# Mutating an antibody Fv against a Micrococcales glutaredoxin family protein

The target, a glutaredoxin family protein from Micrococcales: MIDVVMYQRPGCHLCDDARGVLTAVVAEARAAGTAVTVREVDIDQDAALRDRYGELVPVIAVEGDPVCQWWADADRLRRAIDRVAGR

The starting antibody Fv: VH: QVQLVQSGAEVKKPGASVKVSCKASGYTFTNYIIHWVRQAPGQGLEWMGWIFVGRDKTNFAQIFQGRVTLTRDTSISTAYMDLNRLKSDDTAVYYCARTGHSRRSPFPYYMDVWGAGTTVTVSS VL: DIQMTQSPSSLSASVGDRVTITCQASQDVPFRLNWYQQQPGKAPKLLIYDGDRLHTGVPSRFSGSGSGTDFTFTISSLQPEDIGTYYCQQDYSGYTFGGGTKLEIK

Backbone model:
């Protein structure tokens, strides 16, 4: 089960765009048989997360490794998921 | 057409400062990161730092921390690189380069459009 | 800091030859490696990004491969306009260029 986390903030336009890209990539991975979990984390609910990611959101991490910041890239996300899956 | 036009050559003495400009055209300036890279005579490429124009956020290579300042003026679509306390080994061609291209999601990592370079010569 | 070791430092080849340049990272950079061409007197130009992705408008004779620490750049059939210096660059942790490979035409 591959853990994908999007660190985000409510009202963030870049986060909305990134969410669209992430959703499409995850659907593609699941259709190919990859077991993926996706979580969104509101960084404003945690002072440590706000300190770490506040100026970087959206941040998308695959198994804890940040792959994208500010922008989502479908190809990079796909490749990061595939690498963890051993593909 | 995407272009980055840099200011002209500079000759400086050791201890002085230099400010190089990089004027962008053909795209939405505030959506992208501008990198600064230099190349000493006969040498390879050396990354100096970047500025995310829209958020006025910067990041620098450690060896330039405290000597380089990156700024921008969005009203004239121009990025600036200031390097102070110049030494003779700062003699180089200084390039600005834009991150990768996307209408909604510029990539902050690779550099797809480059300026022609600005030669800075530091000599006594 | 991730060090990039590029080989060879220079080479000379004939038009039509297959040319191969390698780049080795001091630590894992997954697929985060780019290739630039710098023709004499000009600014660098992006050819390949993310290991093997061809940048828009770049001829298909250019290609990249590899992942992790070992990367290869290939020109399948060398053309006269391919003269210049080629640089690899990782963007996984910081921004580090290789030392360059100067390519000359016989």
């Amino acid at each position: 089960m591959i853990d994908v986390v999007m660190y985000q903030r409510p009202g963030c336009h870049l986060c909305d765009d990134a969410r669209g890209v992430l959703t499409a990539v995850v659907a593609e991975a699941r259709a190919a048989g990859t077991a993926v979990t996706v979580r969104e984390v509101d960084i404003d609910q945690d002072a440590a997360l706000r300190d770490r990611y506040g100026e970087l959101v959206p941040v998308i991490a695959v198994e804890g490794d940040p792959v994208c910041q500010w922008w989502a890239d479908a190809d990079r996300l796909r490749r990061a998921i595939d690498r963890v899956a051993g593909r | 057409q995407v272009q980055l036009v840099q200011s002209g050559a500079e000759v400086k003495k050791p201890g002085a400062s230099v400010k190089v400009s990089c004027k962008a055209s053909g795209y939405t300036f505030t959506n992208y990161i501008i990198h600064w890279v230099r190349q000493a005579p006969g040498q390879g490429l050396e990354w100096m730092g970047w500025i995310f124009v829209g958020r006025d956020k910067t990041n620098f290579a450690q060896i330039f921390q405290g000597r380089v300042t990156l700024t921008r003026d969005t009203s004239i679509s121009t990025a600036y690189m200031d390097l102070n306390r110049l030494k003779s080994d700062d003699t180089a061609v200084y390039y600005c380069a834009r991150t990768g291209h996307s209408r909604r999601s510029p990539f902050p990592y690779y550099m797809d459009v480059w300026g022609a370079g600005t030669t800075v010569t530091v000599s006594s | 800091d991730i060090q990039m070791t590029q080989s060879p430092s220079s080479l000379s080849a004939s038009v039509g030859d297959r040319v191969t340049i390698t780049c080795q990272a001091s630590q894992d950079v997954p697929f985060r490696l780019n290739w630039y061409q710098q023709q004499p007197g000009k600014a660098p130009k992006l050819l390949i990004y993310d290991g093997d992705r061809l940048h828009t408008g770049v001829p298909s004779r250019f290609s990249g491969s590899g992942s992790g620490t070992d990367f290869t750049f290939t020109i399948s059939s060398l053309q006269p306009e391919d003269i210049g210096t080629y640089y690899c660059q990782q963007d996984y942790s910081g921004y580090t260029f290789g030392g360059g490979t100067k390519l000359e035409i016989k």

Residues are numbered sequentially along each chain, not by an antibody scheme. Antibody residues are marked heavy or light, and all others belong to the target. Every structure and effect on binding below was computed, not measured.

The site had an aromatic patch and a charged one. At the start, heavy I33, W50 and F52 gathered around the target loop bearing W70 and W71. The light chain faced a helix carrying R76, R79 and R83, pairing these arginines with aspartates, while light Y92 hydrogen-bonded to D65 on a nearby strand. Each design was made from the best one so far, called the template.

## 1. Heavy S102→G / light P30→I

Heavy S102→G / light P30→I gave a predicted gain in affinity. In CDR-L1, light P30 had rested against R83, whereas isoleucine lay against D65 and V67. Light R32 gained hydrogen bonds to Q69 and the P66 backbone, although light R53 lost its salt bridge to D75.

A branched hydrophobic side chain may have seated the loop better on the strand. Heavy position 102 made no lasting contact either way, but this design could not separate the two mutations. Both were carried forward.

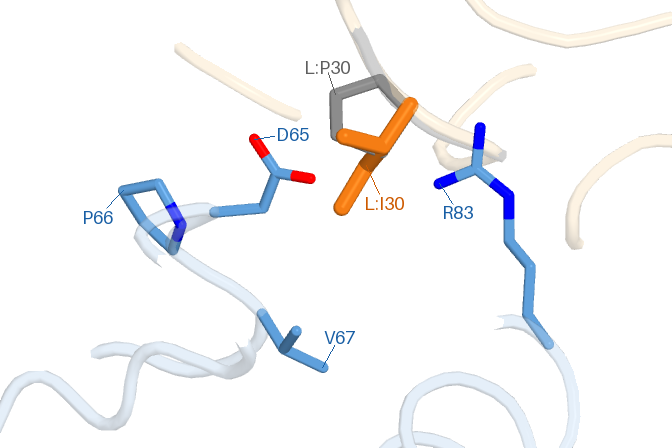
Light P30→I near D65, V67 and R83, with the old binder laid onto the new pose (old side chain gray, new orange, target residues blue). Each close-up shows one of several predicted models, with close polar atoms joined by dashes; only those that persist from model to model count as bonds in the text.

## 2. Heavy K57→S / light D91→R

Swapped into the template, heavy K57→S / light D91→R severely impaired predicted binding. Heavy K57 had touched W71, and light D91 had formed a salt bridge with R76. The mutant could not be placed reliably, so its contacts are unknown. Facing R76 with another positive charge was a plausible cause, though losing the lysine may also have mattered.

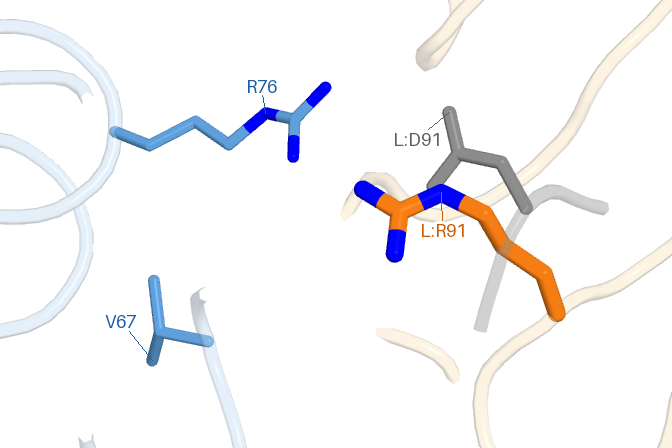
Light D91→R with V67 and R76.

## 3. Light F31→Y

The light F31→Y design looked like a much worse binder than the template in the prediction. The phenylalanine had lain along the helix against R76, R79, A80 and R83. Tyrosine adds only a hydroxyl, which perhaps lacked room or a polar partner, but no dependable structure emerged to check this.

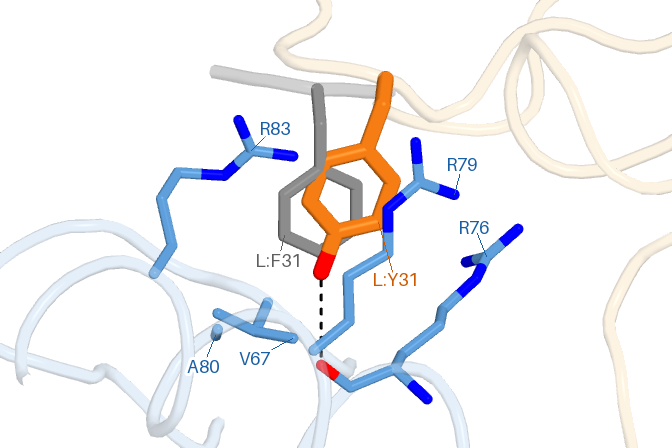
Light F31→Y beside R76, R79, A80 and R83.

## 4. Light R32→N

Light R32→N brought a large loss of predicted affinity. Despite sitting near the like-charged R76, the arginine had hydrogen-bonded to Q69 and the backbones of P66 and V67. The mutant's placement was uncertain, but asparagine was probably too short to span those partners.

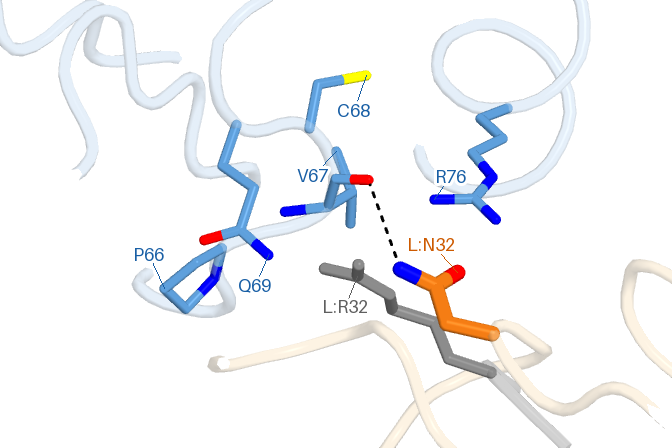
Light R32→N with P66, V67, Q69 and R76.

## 5. Light I30→L / light F31→L

Introducing light I30→L / light F31→L sharply weakened modelled binding. The original pair had covered both the strand, at D65 and V67, and the helix. No trustworthy complex was obtained for the leucines. Hydrophobicity alone apparently could not replace shape, though either mutation could have been responsible.

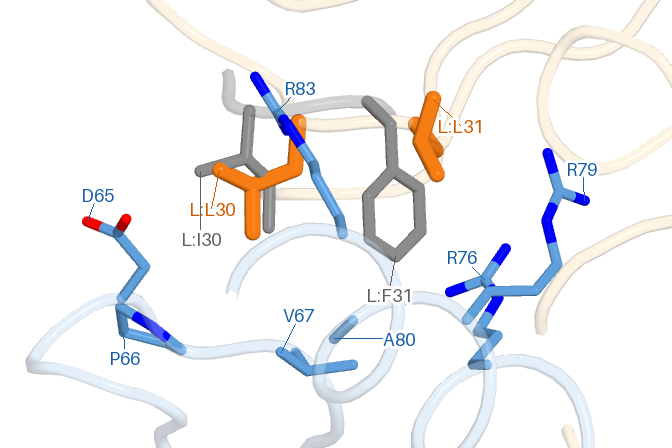
Light I30→L / light F31→L with D65, V67, R76, R79, A80 and R83.

## 6. Heavy R103→E

The heavy R103→E design was predicted to bind far better than the template. Neither side chain at this CDR-H3 position held a contact with the target. Elsewhere, heavy I33 gained packing against W70 and heavy W50 against E55 and L56, while heavy P106 and P108 came away from the tryptophan loop.

The charge reversal may have repositioned CDR-H3 or suited an arginine-rich site at long range; the contacts do not settle it. This design became the template.

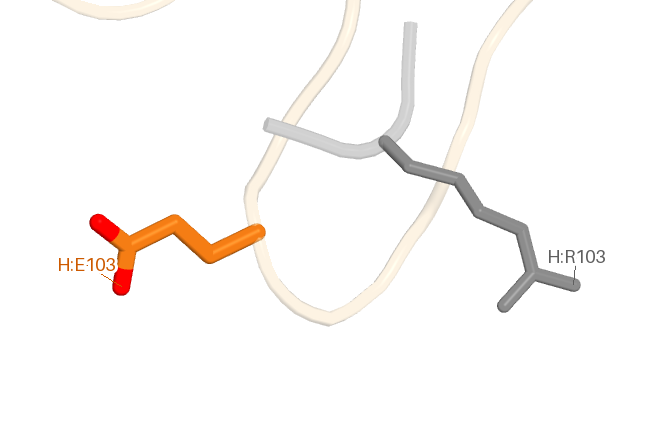
Heavy R103→E, with the old binder laid onto the new pose and no target residue near enough to draw.

## 7. Heavy H101→G

Heavy H101→G caused a steep fall in computed affinity. The histidine had leaned on W71, and glycine kept no contact. Heavy P106 and P108 returned to W71 but apparently could not compensate for the missing ring, or perhaps for a looser backbone.

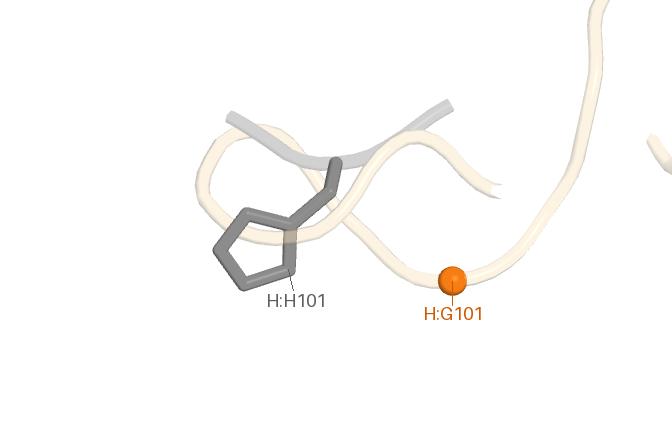
Heavy H101→G, with the old binder overlaid on the new pose.

## 8. Light S93→N

Placed in the template, light S93→N left predicted binding essentially unaltered. Neither residue at this CDR-L3 position engaged the target consistently, which probably made the polar exchange easy to tolerate. It was not kept.

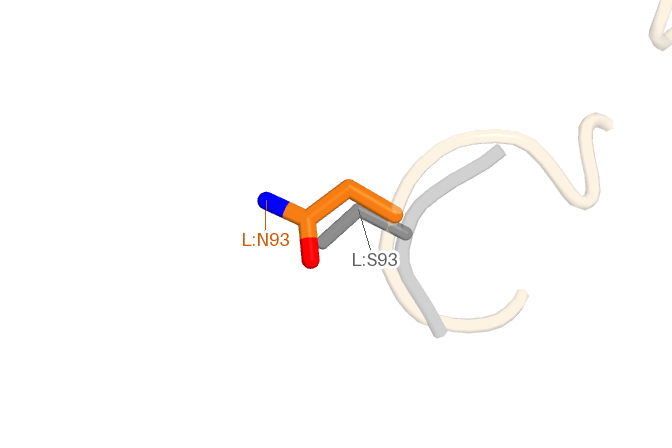
Light S93→N, with no target residue near enough to draw.

## 9. Heavy F107→S / light S93→N

The heavy F107→S / light S93→N design looked neither better nor worse than the template in modelled binding. Heavy F107 had no stable contact in this template, serine only grazed D73, and light position 93 stayed unengaged.

Heavy S105, P106 and P108 gained packing on the tryptophan loop, while contacts from heavy W50 to E55, heavy R55 to V57 and heavy H101 to W71 disappeared. These changes may have cancelled out, and the template was retained.

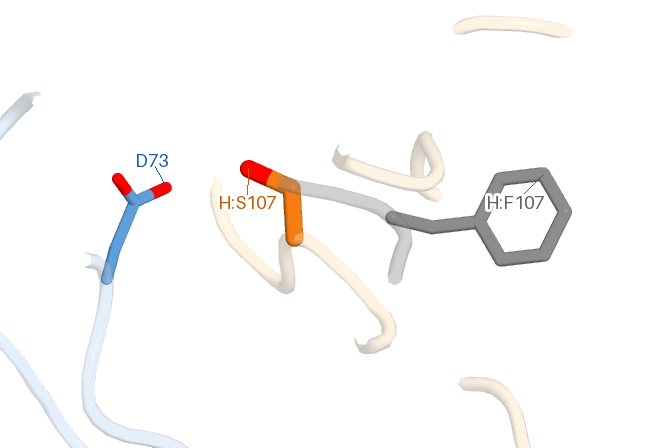
Heavy F107→S beside D73.

## 10. Light I30→P / light F31→M

Light I30→P / light F31→M produced a large predicted loss of affinity. Light I30 had contacted D65 and R83 in this template, but proline only brushed R83. Methionine kept the phenylalanine's contact with R79 and lost those with R76 and A80. The hydrogen bond from light R32 to P66 also went, as did heavy W50's packing on L56. Thinner CDR-L1 packing was a likely cause, with neither mutation's share established.

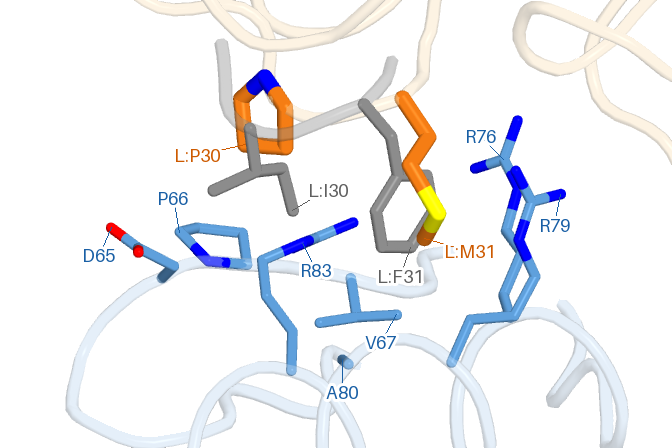
Light I30→P / light F31→M with D65, R76, R79, A80 and R83.

## 11. Heavy P108→G

Heavy P108→G made no appreciable difference to computed binding. The proline had no persistent contact in the template, and glycine merely skimmed W71, suggesting that the rigid ring was dispensable here. The mutation was not carried forward.

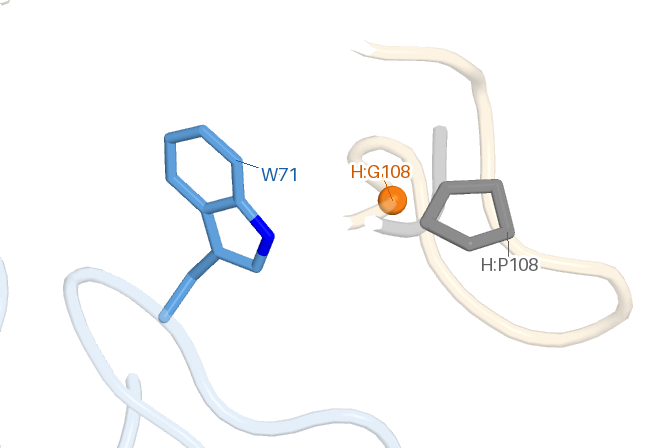
Heavy P108→G beside W71.

## 12. Heavy R55→S

The heavy R55→S design was modelled as a far poorer binder than the template. This CDR-H2 arginine had lain against L14 and hydrogen-bonded to the V57 backbone; serine did neither. The antibody shifted, with heavy W50 leaving E55 and L56 for W71, and heavy I33 losing W70. The long side chain seems to have anchored this edge of the interface.

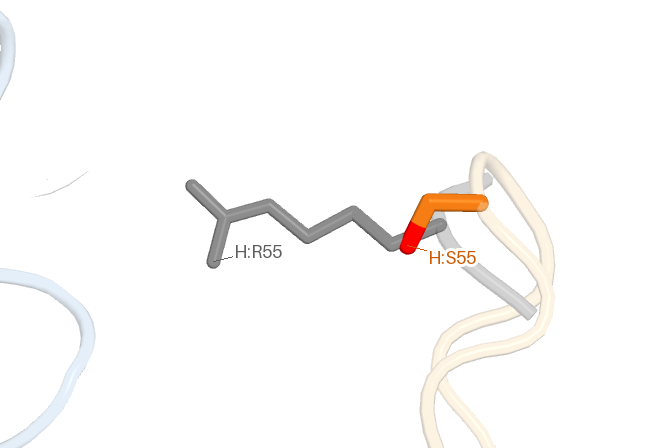
Heavy R55→S, with the old binder superimposed on the new pose.

## 13. Light D28→E

Light D28→E left predicted affinity about level. Aspartate had scarcely reached R83 in the template, whereas the longer glutamate formed a salt bridge with it. Such a pair may repay little more than the cost of shedding water and ordering two flexible side chains. The template kept its aspartate.

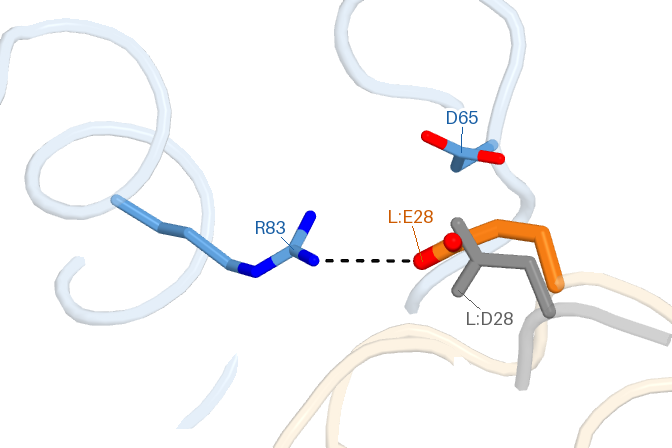
Light D28→E with D65 and R83.

## 14. Light I30→P

On its own, the reversion light I30→P greatly impaired predicted binding. Proline still met R83 but gave up D65. Across the interface, heavy W50 lost E55 and L56, and heavy H101 lost W71. This isolated the value of isoleucine in this template and suggested that it helped to orient the whole Fv.

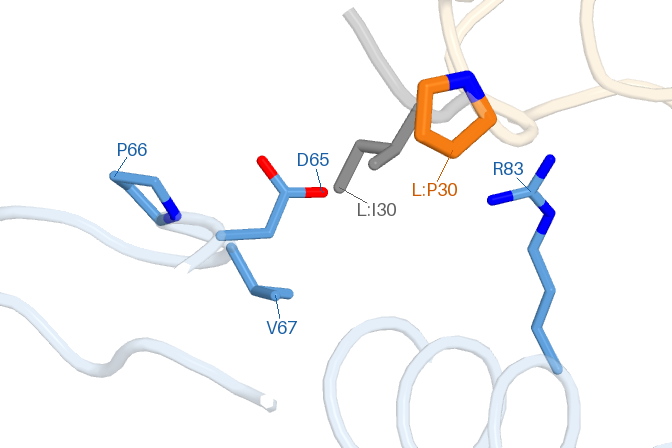
Light I30→P with D65, P66, V67 and R83.

## 15. Heavy Y109→S

The heavy Y109→S design looked like a much weaker binder than the template in the computation. The tyrosine had nestled against C68, Q69, W70, W71 and R76, hydrogen-bonding to the Q69 and W71 backbones. Serine made only glancing contact with R76, and heavy W50 and F52 lost contacts too. New packing by heavy P106, F107 and P108 apparently could not replace a ring that linked both patches.

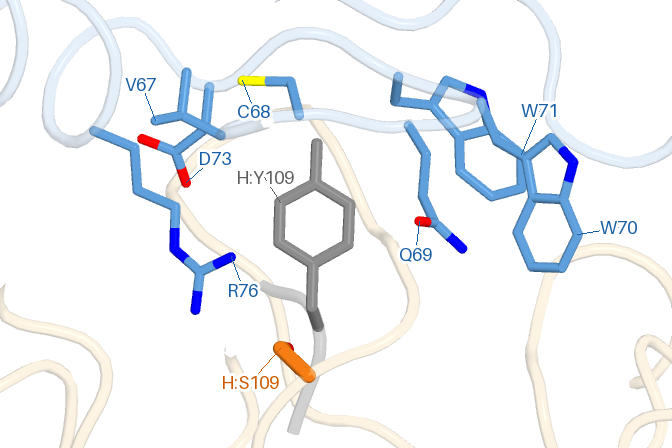
Heavy Y109→S with C68, Q69, W70, W71 and R76.

## What this target wants from a binder

Design 6 was the best overall, with far better predicted binding than the start. It carried heavy S102→G / heavy R103→E / light P30→I.

Its sequence: VH: QVQLVQSGAEVKKPGASVKVSCKASGYTFTNYIIHWVRQAPGQGLEWMGWIFVGRDKTNFAQIFQGRVTLTRDTSISTAYMDLNRLKSDDTAVYYCARTGHGERSPFPYYMDVWGAGTTVTVSS VL: DIQMTQSPSSLSASVGDRVTITCQASQDVIFRLNWYQQQPGKAPKLLIYDGDRLHTGVPSRFSGSGSGTDFTFTISSLQPEDIGTYYCQQDYSGYTFGGGTKLEIK

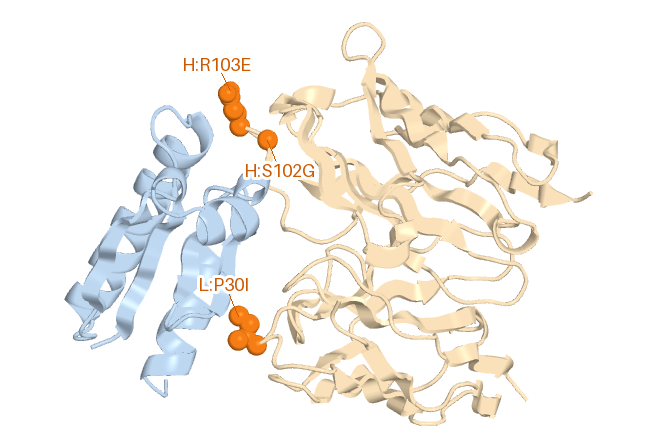
The final complex, with the target pale blue, the binder pale orange and side chains that differ from the start as orange spheres.

Around W70 and W71, the predictions favored rings, notably tyrosine at heavy 109 and histidine at heavy 101, alongside heavy I33, W50 and F52, which were never varied. They also favored long arginines that reached the target's backbone, at heavy 55 and light 32. Along the strand and helix they preferred specific hydrophobic shapes: isoleucine at light 30 and phenylalanine at light 31. Light D50, D52 and D91 complemented R76 and R79, although none was tested alone. Outside direct contact, glutamate was strongly preferred to arginine at heavy 103.

The predictions argued against shortening the anchoring side chains, against proline at light 30 or even tyrosine at light 31, and probably against positive charge at light 91. Light 28 and 93 and heavy 107 and 108 tolerated the mutations tried, without predicted benefit.